# Mutations in an antibody Fv against a Streptomyces helix-turn-helix protein

Target, a helix-turn-helix protein from Streptomyces: MTYIPWFSMRHRSTVQCVLDLRSSFGLAVREARVQLGWSQERLSVESGLDRTYVSGLERGKRNPSLLTQARLADALGTPLYVLVKQAEESASAVRLQSG

Starting Fv, numbered sequentially along each chain: VH: QVQLVQSGAEVKKPGASVKVSCKASGYTYTSDRFHWVRQAPGQGLEWMGYIRRRTGDTKYNEKFKGKATMTSDTSASTAYMELSSLRSDDTAVYYCARGGIDTPFAMAYWGQGTTVTVSS VL: DIVMTQSPSTLSASVGDRVTITCKASQSIYIALAWYQQKPGKAPKLLISDASSLQSGVPSRFSGSGSGTEFTLTISSLQPDDFATYFCQQIYNWLRTFGQGTKLEIK

Here is the predicted structure of the unmutated complex.
């Protein structure tokens, strides 16, 4: 196993932390949707967001605006701060495991 | 100072319908959910659904689809719930409830309840 | 649907007792849980939101804790005014499921 040099990890960690947060938020949204028994198509209809956008968002491929996050939370009936808190906590845990 | 005032008690025969109202006062926020909650005699609380006053968007507990119809009047800050094809097991207290500014997803404000009695 | 299960169903206690009521969710709801107090003939009253956030005007002897699937409501020193029925509710999704209730009775 070759460890990534400390300074190299720092330079790329900032970009990776941002990507991890997007992935963590996507997972939070997916979890809430699955708990409702909803397909991505159903969430697309309820939120007014395109199905392809929903799919990409759940996979961490999108950077949703605050309003887009609010639309998703509203459609799910989940407090936005709960989704964001879980995403932040998950993203922090991933950074701590990067060694 | 949010107050939710509901319409008065109703006694109905099986097969009839009833429309319960819930008027918000002392509240200037125009985009909010009105929840409806049922409590049968001696029973717990049962969430029935909500309506967004401004848009009319609704969500129903599947158990009450076809039984309950929720509507609103944005000009009067009033939500309505109509129960159709009443049966004796529809006898209950029906509450409306709303979130607060700081607790929009919990039910910080409750109406006094409307008793609906269905008997032959 | 997320099922909320409270225990015990009935609890007998004396003034001054420390009382704990539990609520279990069938799936993780993180911190998205509310507690309500209801007295006979009255509408429910919100006590706690987000598992532990005490509402304005609620006595500090009430506290909530928990996250994920297990939550508790604690009354540190029971007062006569606290004899009532208590309900938990998940606020994680729009289905707003209630627990079945816990009746707190005077011993």
């Amino acid at each position: 196993m070759t460890y990534i040099p400390w300074f190299s990890m720092r330079h790329r960690s900032t970009v990776q932390c941002v990507l991890d947060l997007r992935s963590s938020f996507g997972l939070a949204v997916r979890e809430a949707r699955v708990q409702l028994g909803w397909s991505q198509e159903r969430l697309s209809v309820e939120s007014g967001l395109d199905r392809t956008y929903v799919s990409g968002l759940e996979r961490g491929k999108r950077n949703p605006s605050l309003l887009t996050q609010a639309r998703l939370a509203d459609a799910l009936g989940t407090p936005l701060y709960v989704l964001v808190k879980q995403a932040e906590e998950s993203a922090s845990a991933v950074r701590l495991q990067s060694g | 100072q949010v107050q939710l005032v509901q319409s008065g008690a109703e006694v109905k025969k099986p097969g009839a319908s009833v429309k319960v109202s819930c008027k918000a006062s002392g509240y200037t926020y125009t985009s909010d959910r009105f929840h409806w909650v049922r409590q049968a005699p001696g029973q717990g609380l049962e969430w029935m659904g909500y309506i967004r006053r401004r848009t009319g968007d609704t969500k129903y507990n599947e158990k009450f689809k076809g039984k309950a119809t929720m509507t609103s009047d944005t000009s009067a800050s009033t939500a309505y719930m109509e129960l159709s094809s009443l049966r004796s097991d529809d006898t209950a207290v029906y509450y409306c409830a709303r979130g607060g500014i700081d607790t929009p997803f919990a039910m910080a404000y409750w109406g006094q309840g409307t008793t609906v009695t269905v008997s032959s | 649907d997320i099922v909320m299960t409270q225990s015990p169903s009935t609890l007998s206690a004396s003034v001054g007792d420390r009382v704990t009521i539990t609520c279990k969710a069938s799936q993780s709801i993180y911190i998205a849980l509310a507690w309500y107090q209801q007295k006979p003939g009255k509408a429910p009253k919100l006590l706690i939101s987000d598992a532990s956030s005490l509402q304005s005007g609620v006595p500090s002897r009430f506290s909530g804790s928990g996250s994920g699937t297990e939550f508790t409501l604690t009354i540190s020193s029971l007062q006569p005014d606290d004899f009532a029925t208590y309900f938990c509710q998940q606020i994680y999704n729009w289905l707003r499921t209630f627990g079945q209730g816990t009746k707190l009775e005077i011993k």

All structures and binding effects described here were predicted by computation, and none was measured in an experiment.

1. The first candidate carried heavy Y29F, and predicted binding was essentially unchanged. Neither tyrosine nor phenylalanine made a lasting target contact from this CDR-H1 position, so the hydroxyl probably mattered little. The starting Fv remained the working design.

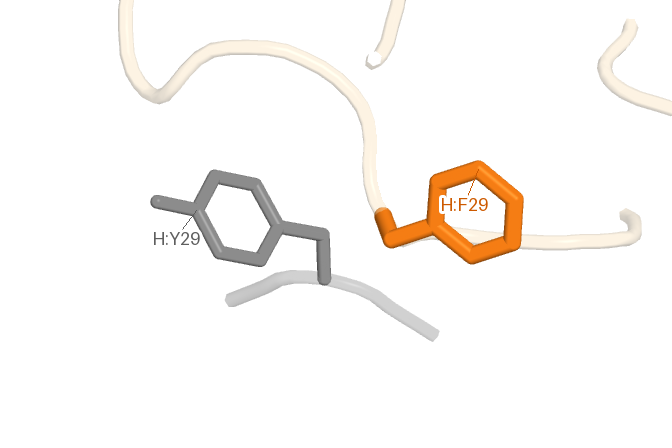
Heavy Y29F is shown with the old side chain gray and the new one orange; target residues, blue in close-ups, are too distant to appear here. In every panel, a dashed line is a polar contact in that particular model; the discussion ignores those that don't recur across predictions.

2. Light Y30F with light Y92F gave weaker predicted binding. In CDR-L1, Y30 had hydrogen-bonded to target E31, which phenylalanine's side chain cannot do. In CDR-L3, Y92 had rested against target A32, Q35, T78 and V82. The candidate could not be placed reliably on the target, and the two mutations' effects could not be separated.

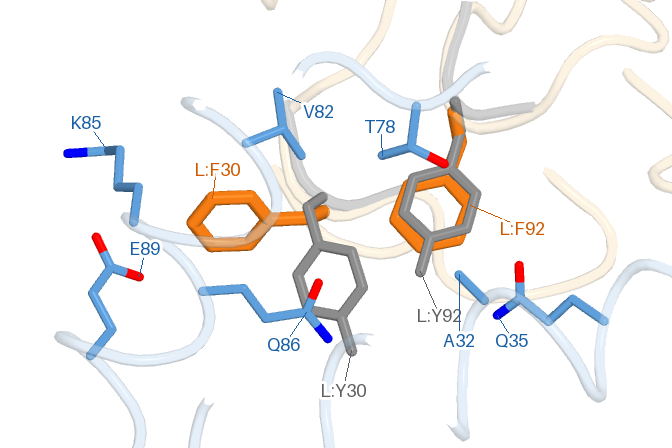
Light Y30F and Y92F are shown with target residues including Q35, T78, V82 and Q86.

3. Heavy R52Y was paired with light D50I, and predicted binding was much weaker. Heavy R52 had formed a salt bridge with target D74, and light D50 a hydrogen bond with target Y81. No dependable pose emerged, but neither replacement had the chemistry to reproduce its predecessor's interaction.

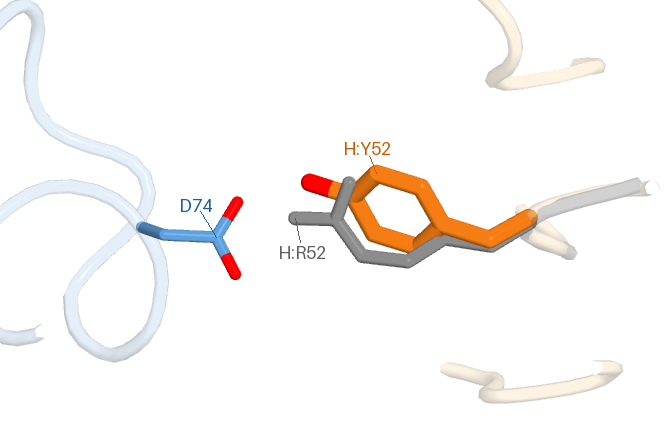
Heavy R52Y is shown beside target D74.

4. With light W94Q, predicted binding was weaker. This CDR-L3 tryptophan had lain against target L36, W38 and L76. Glutamine's placement was uncertain, but a smaller, polar side chain would probably cover that hydrophobic patch poorly.

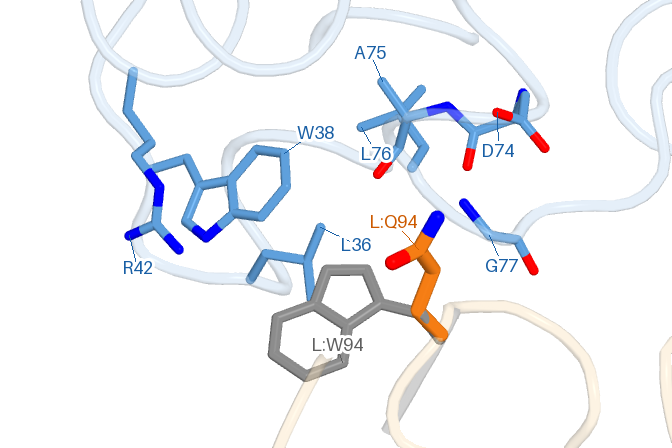
Light W94Q is shown with target residues including L36, W38 and L76.

5. Light W94L also made predicted binding weaker, again without a reliable pose. Leucine is nonpolar, so hydrophobicity alone seemed insufficient. Together, the two substitutions suggested that the patch favored tryptophan's broad aromatic surface.

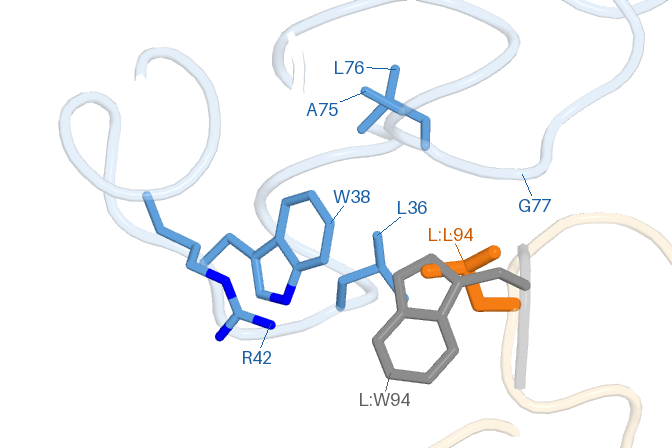
Light W94L is drawn near target L36, W38, R42 and L76.

6. Combining heavy R33N and light S28Q led to weaker predicted binding. Heavy R33, in CDR-H1, had held target D74 through a salt bridge and a hydrogen bond to its backbone, whereas light S28 had only grazed target Q35. Losing arginine's charge and reach was a plausible cause, though the new contacts were unresolved.

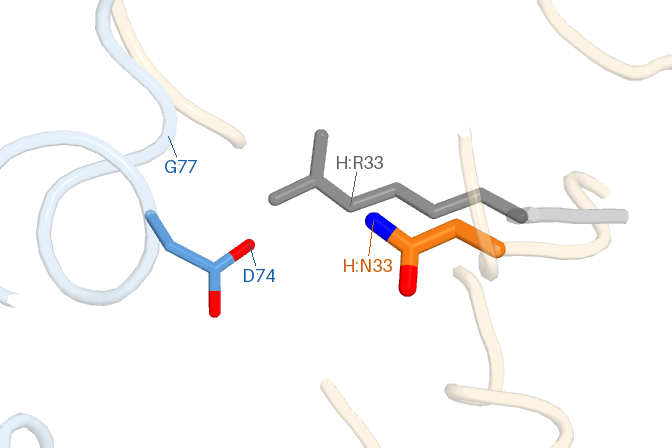
Heavy R33N is shown with target D74 and G77.

7. For heavy F34Y plus light L95T, predicted binding was weaker and the pose uncertain. Light L95 had leaned on target L36, and threonine offers less nonpolar surface. Heavy F34 had no consistent target contact, although an indirect effect of changing it remained possible.

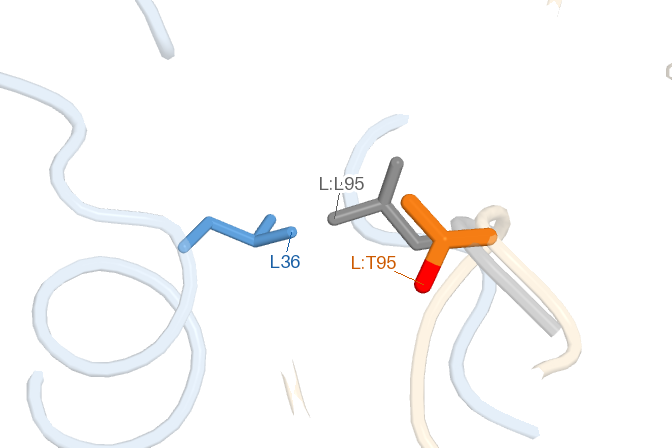
Light L95T is shown beside target L36.

8. Heavy R33G and light S28I together left predicted binding weaker. Glycine has no side chain with which to engage target D74. The result echoed candidate 6, but the second mutation and an unsettled pose again prevented a firm attribution.

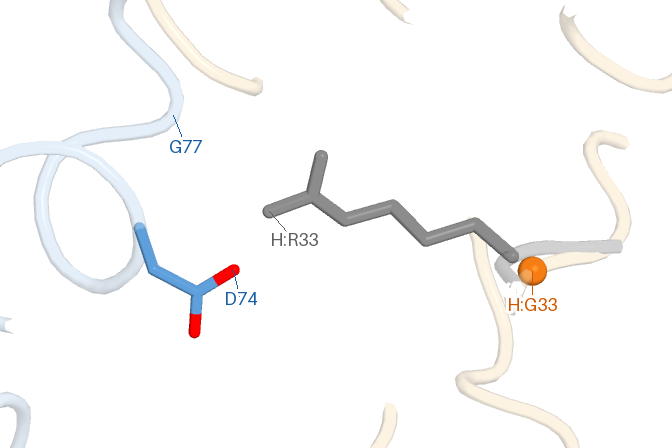
Heavy R33G is drawn with target D74 and G77.

9. Light Y30K with light I91W made predicted binding much weaker. Lysine replaced a ring that had rested on target V82 and Q86, while tryptophan added bulk where light I91 had just brushed target G77, T78 and P79. Lost packing or crowding could have contributed, but there was no trustworthy pose to distinguish them.

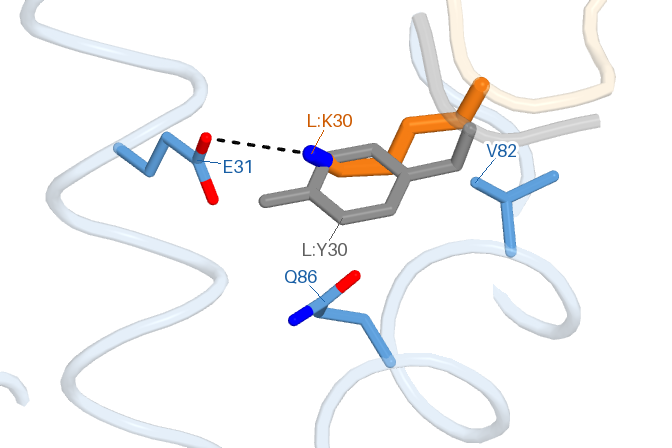
Light Y30K is shown with target E31, V82 and Q86.

10. Heavy K59H with light Y30I made predicted binding much stronger. In CDR-H2, histidine exchanged lysine's salt bridge to target E46 for packing against target L36 and W38 and a hydrogen bond to W38. Light I30 gave up tyrosine's bond to target E31 and settled against target V82 and K85. The Fv shifted, shedding some light-chain packing, while heavy R52 gained a salt bridge to target E46 and a bond to its backbone, and heavy R33 reached the backbone of target A75. The compact replacements may have allowed a better fit, though neither could be credited alone. Both were carried forward in the working design.

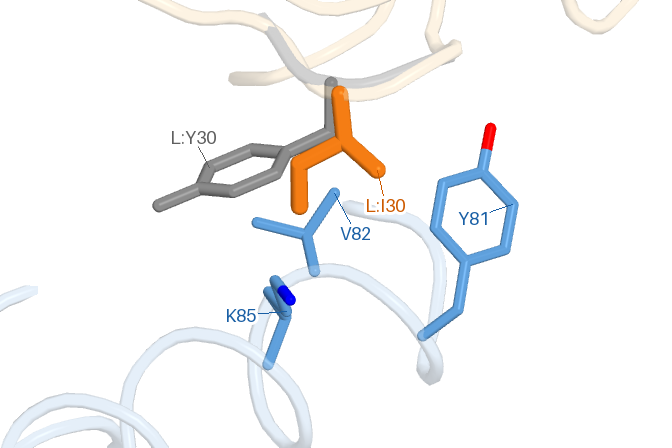
Light Y30I is shown with target Y81, V82 and K85.

11. When heavy R33N and light I30M were introduced, predicted binding became much weaker. Asparagine lost arginine's hydrogen bonds to the backbone of target D74 and A75, and heavy H59 lost its packing against target L36. Methionine kept contact with target V82 and K85 and added Q86, so the missing arginine seemed the likelier cause.

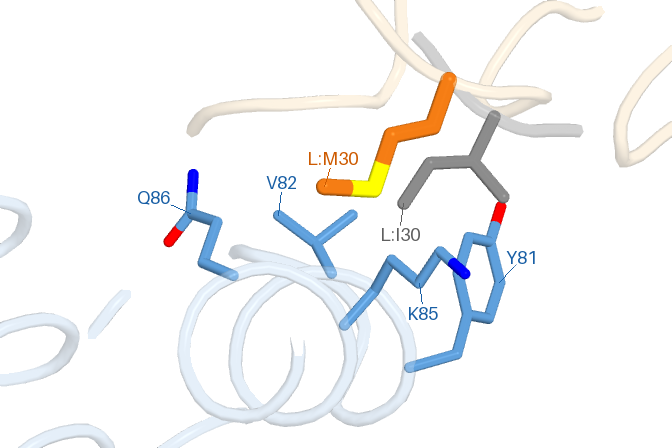
Light I30M is drawn with target Y81, V82, K85 and Q86.

12. A candidate bearing heavy R54Y and heavy F105Y had much weaker predicted binding. Heavy Y54 lacked arginine's hydrogen bond to the backbone of target E46. In CDR-H3, F105 had covered target D74, G77, T78 and P79, but tyrosine retained only T78 and P79. The pose also moved, separating heavy R52 from target E46 and heavy R33 from target A75. Either mutation could have driven that rearrangement.

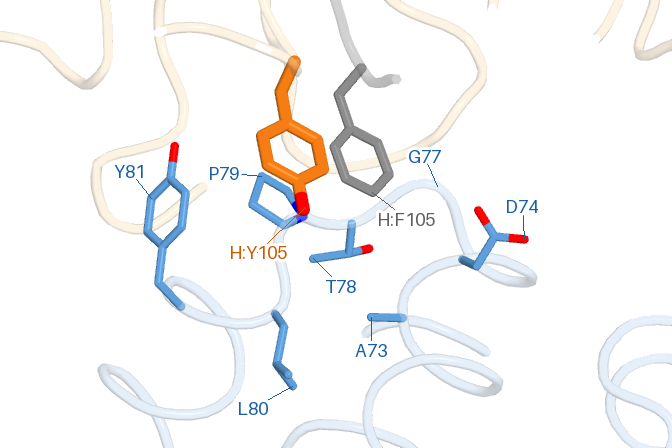
Heavy F105Y is shown with target residues including D74, G77, T78 and P79.

13. Heavy R54K left predicted binding about the same and was not adopted. Lysine also lost the hydrogen bond to the backbone of target E46. That bond therefore appeared dispensable, and its loss alone was unlikely to explain candidate 12.

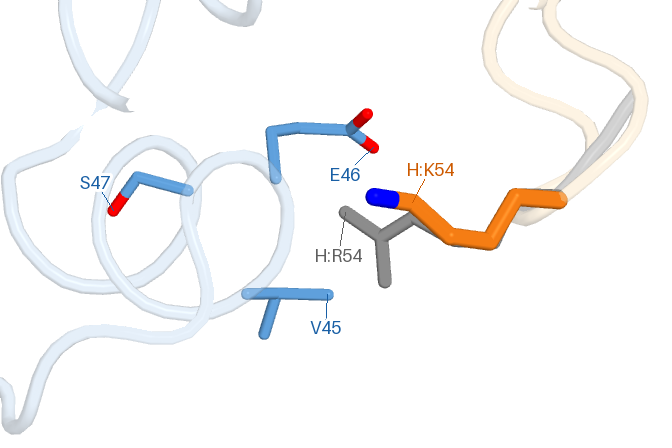
Heavy R54K is shown near target V45, E46 and S47.

14. Light Y92M resulted in weaker predicted binding. Methionine preserved the backbone hydrogen bond to target T78 and the contact with V82, but lost tyrosine's hydrogen bond to target Q86. Heavy-chain contacts were both gained and lost, the losses including the heavy R52 salt bridge to target D74. Tyrosine's ring and hydroxyl may have helped steady the wider interface.

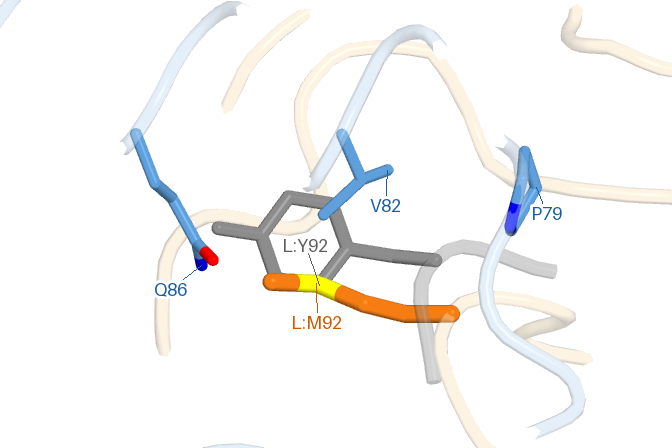
Light Y92M is drawn with target P79, V82 and Q86.

15. After heavy R52K, predicted binding was much weaker. Arginine had bridged target E46 and D74, whereas lysine reached only D74. The Fv shifted and lost further heavy-chain hydrogen bonds, which new light-chain contacts apparently did not offset. Charge alone seemed unable to replace arginine's forked guanidinium group, which can engage several partners at once.

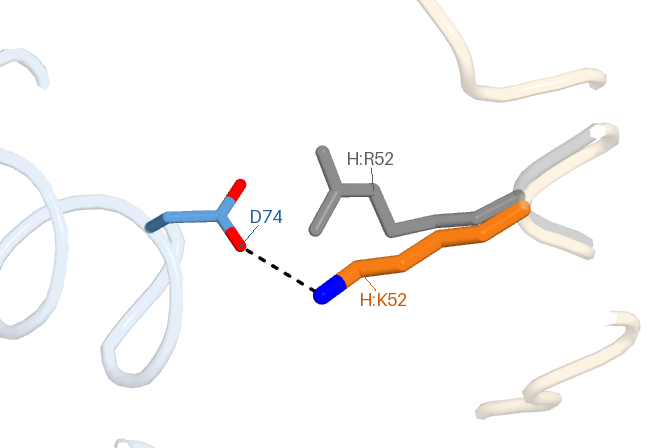
Heavy R52K is shown beside target D74.

16. With heavy D57R, predicted binding was stronger. This CDR-H2 aspartate had formed a salt bridge with target R42, but also sat near the negative charge of target E46. Arginine instead paired with E46 and lay along target V45 and E46, probably turning repulsion into attraction. The backbone of heavy T58 gained a hydrogen bond to target R42, while heavy R54 and T55 released E46. The mutation joined the working design.

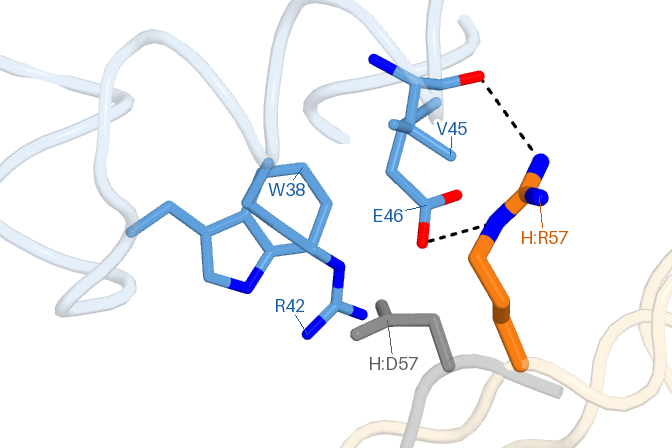
Heavy D57R is shown with target W38, R42, V45 and E46.

17. Heavy F105S produced much weaker predicted binding. Phenylalanine had spanned target D74 and the adjoining G77–P79 loop, while serine touched only P79. Heavy H59 also lost its hydrogen bond to target W38. A small polar side chain seemed unable to cover this surface.

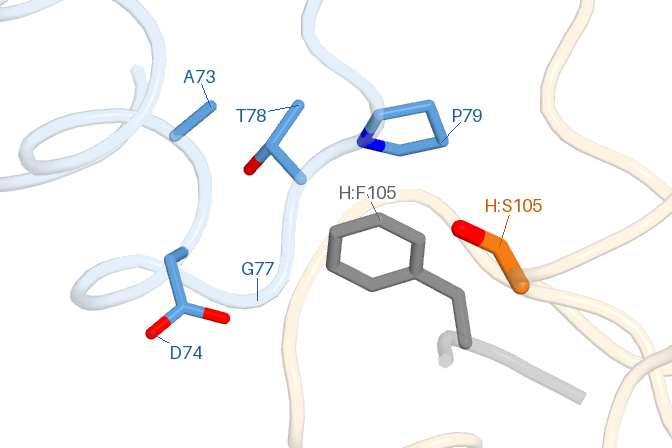
Heavy F105S is drawn with target A73, D74, G77, T78 and P79.

18. Heavy F105Y was combined with light D50S, and predicted binding came out weaker. Tyrosine stayed on the target's G77–P79 loop but lost D74. In CDR-L2, serine gave up both the hydrogen bond and the packing that aspartate had made with target Y81. Either loss could have mattered, and the working design was retained.

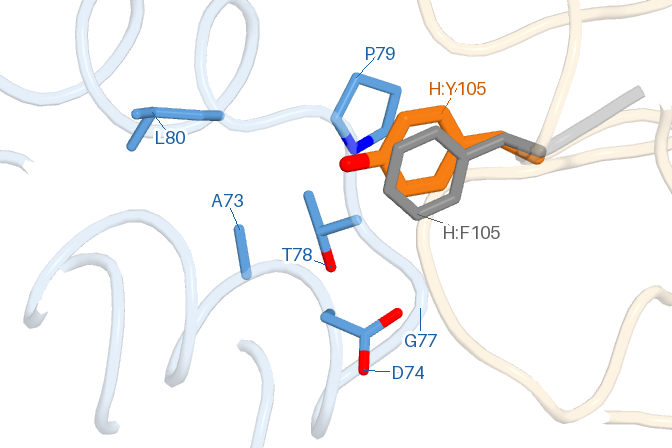
Heavy F105Y is shown with target A73, D74 and G77 through L80.

The best design overall was candidate 16, which carried heavy D57R, heavy K59H and light Y30I. Its predicted binding was much stronger than that of the starting Fv, and its interface was modelled with confidence.

Final design: VH: QVQLVQSGAEVKKPGASVKVSCKASGYTYTSDRFHWVRQAPGQGLEWMGYIRRRTGRTHYNEKFKGKATMTSDTSASTAYMELSSLRSDDTAVYYCARGGIDTPFAMAYWGQGTTVTVSS VL: DIVMTQSPSTLSASVGDRVTITCKASQSIIIALAWYQQKPGKAPKLLISDASSLQSGVPSRFSGSGSGTEFTLTISSLQPDDFATYFCQQIYNWLRTFGQGTKLEIK

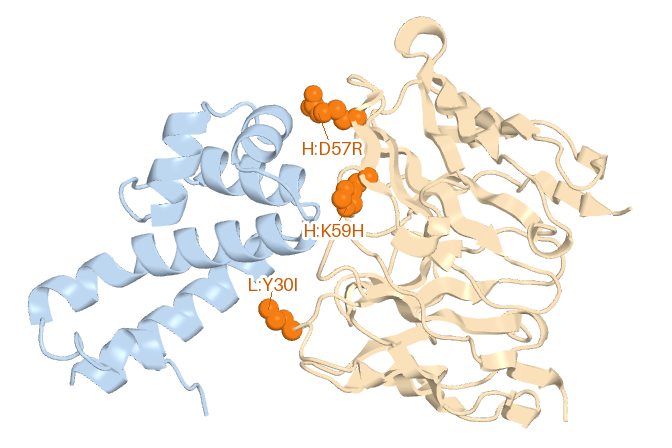
The whole final complex is shown with the target pale blue, the binder pale orange, and the side chains of heavy D57R, heavy K59H and light Y30I as orange spheres.

Against this target, the predictions favored arginines facing the acidic residues: heavy R33 at target D74, heavy R57 at target E46, and heavy R52 spanning both. They also favored aromatic side chains, with heavy F105 over the target's G77–P79 loop, light W94 against target L36, and light Y92 touching target V82 while hydrogen-bonding to Q86. Heavy H59 at target L36 and W38 and light I30 at target V82 and K85 were favored as a pair. Light D50 supplied a polar partner for target Y81, although it, like heavy R33, was never mutated alone.

The predictions argued against an acidic residue at heavy 57, a small polar one at heavy 105, and loss of the ring at light 92 or 94. Even lysine at heavy 52 was strongly disfavored, suggesting that side-chain shape mattered there as well as charge.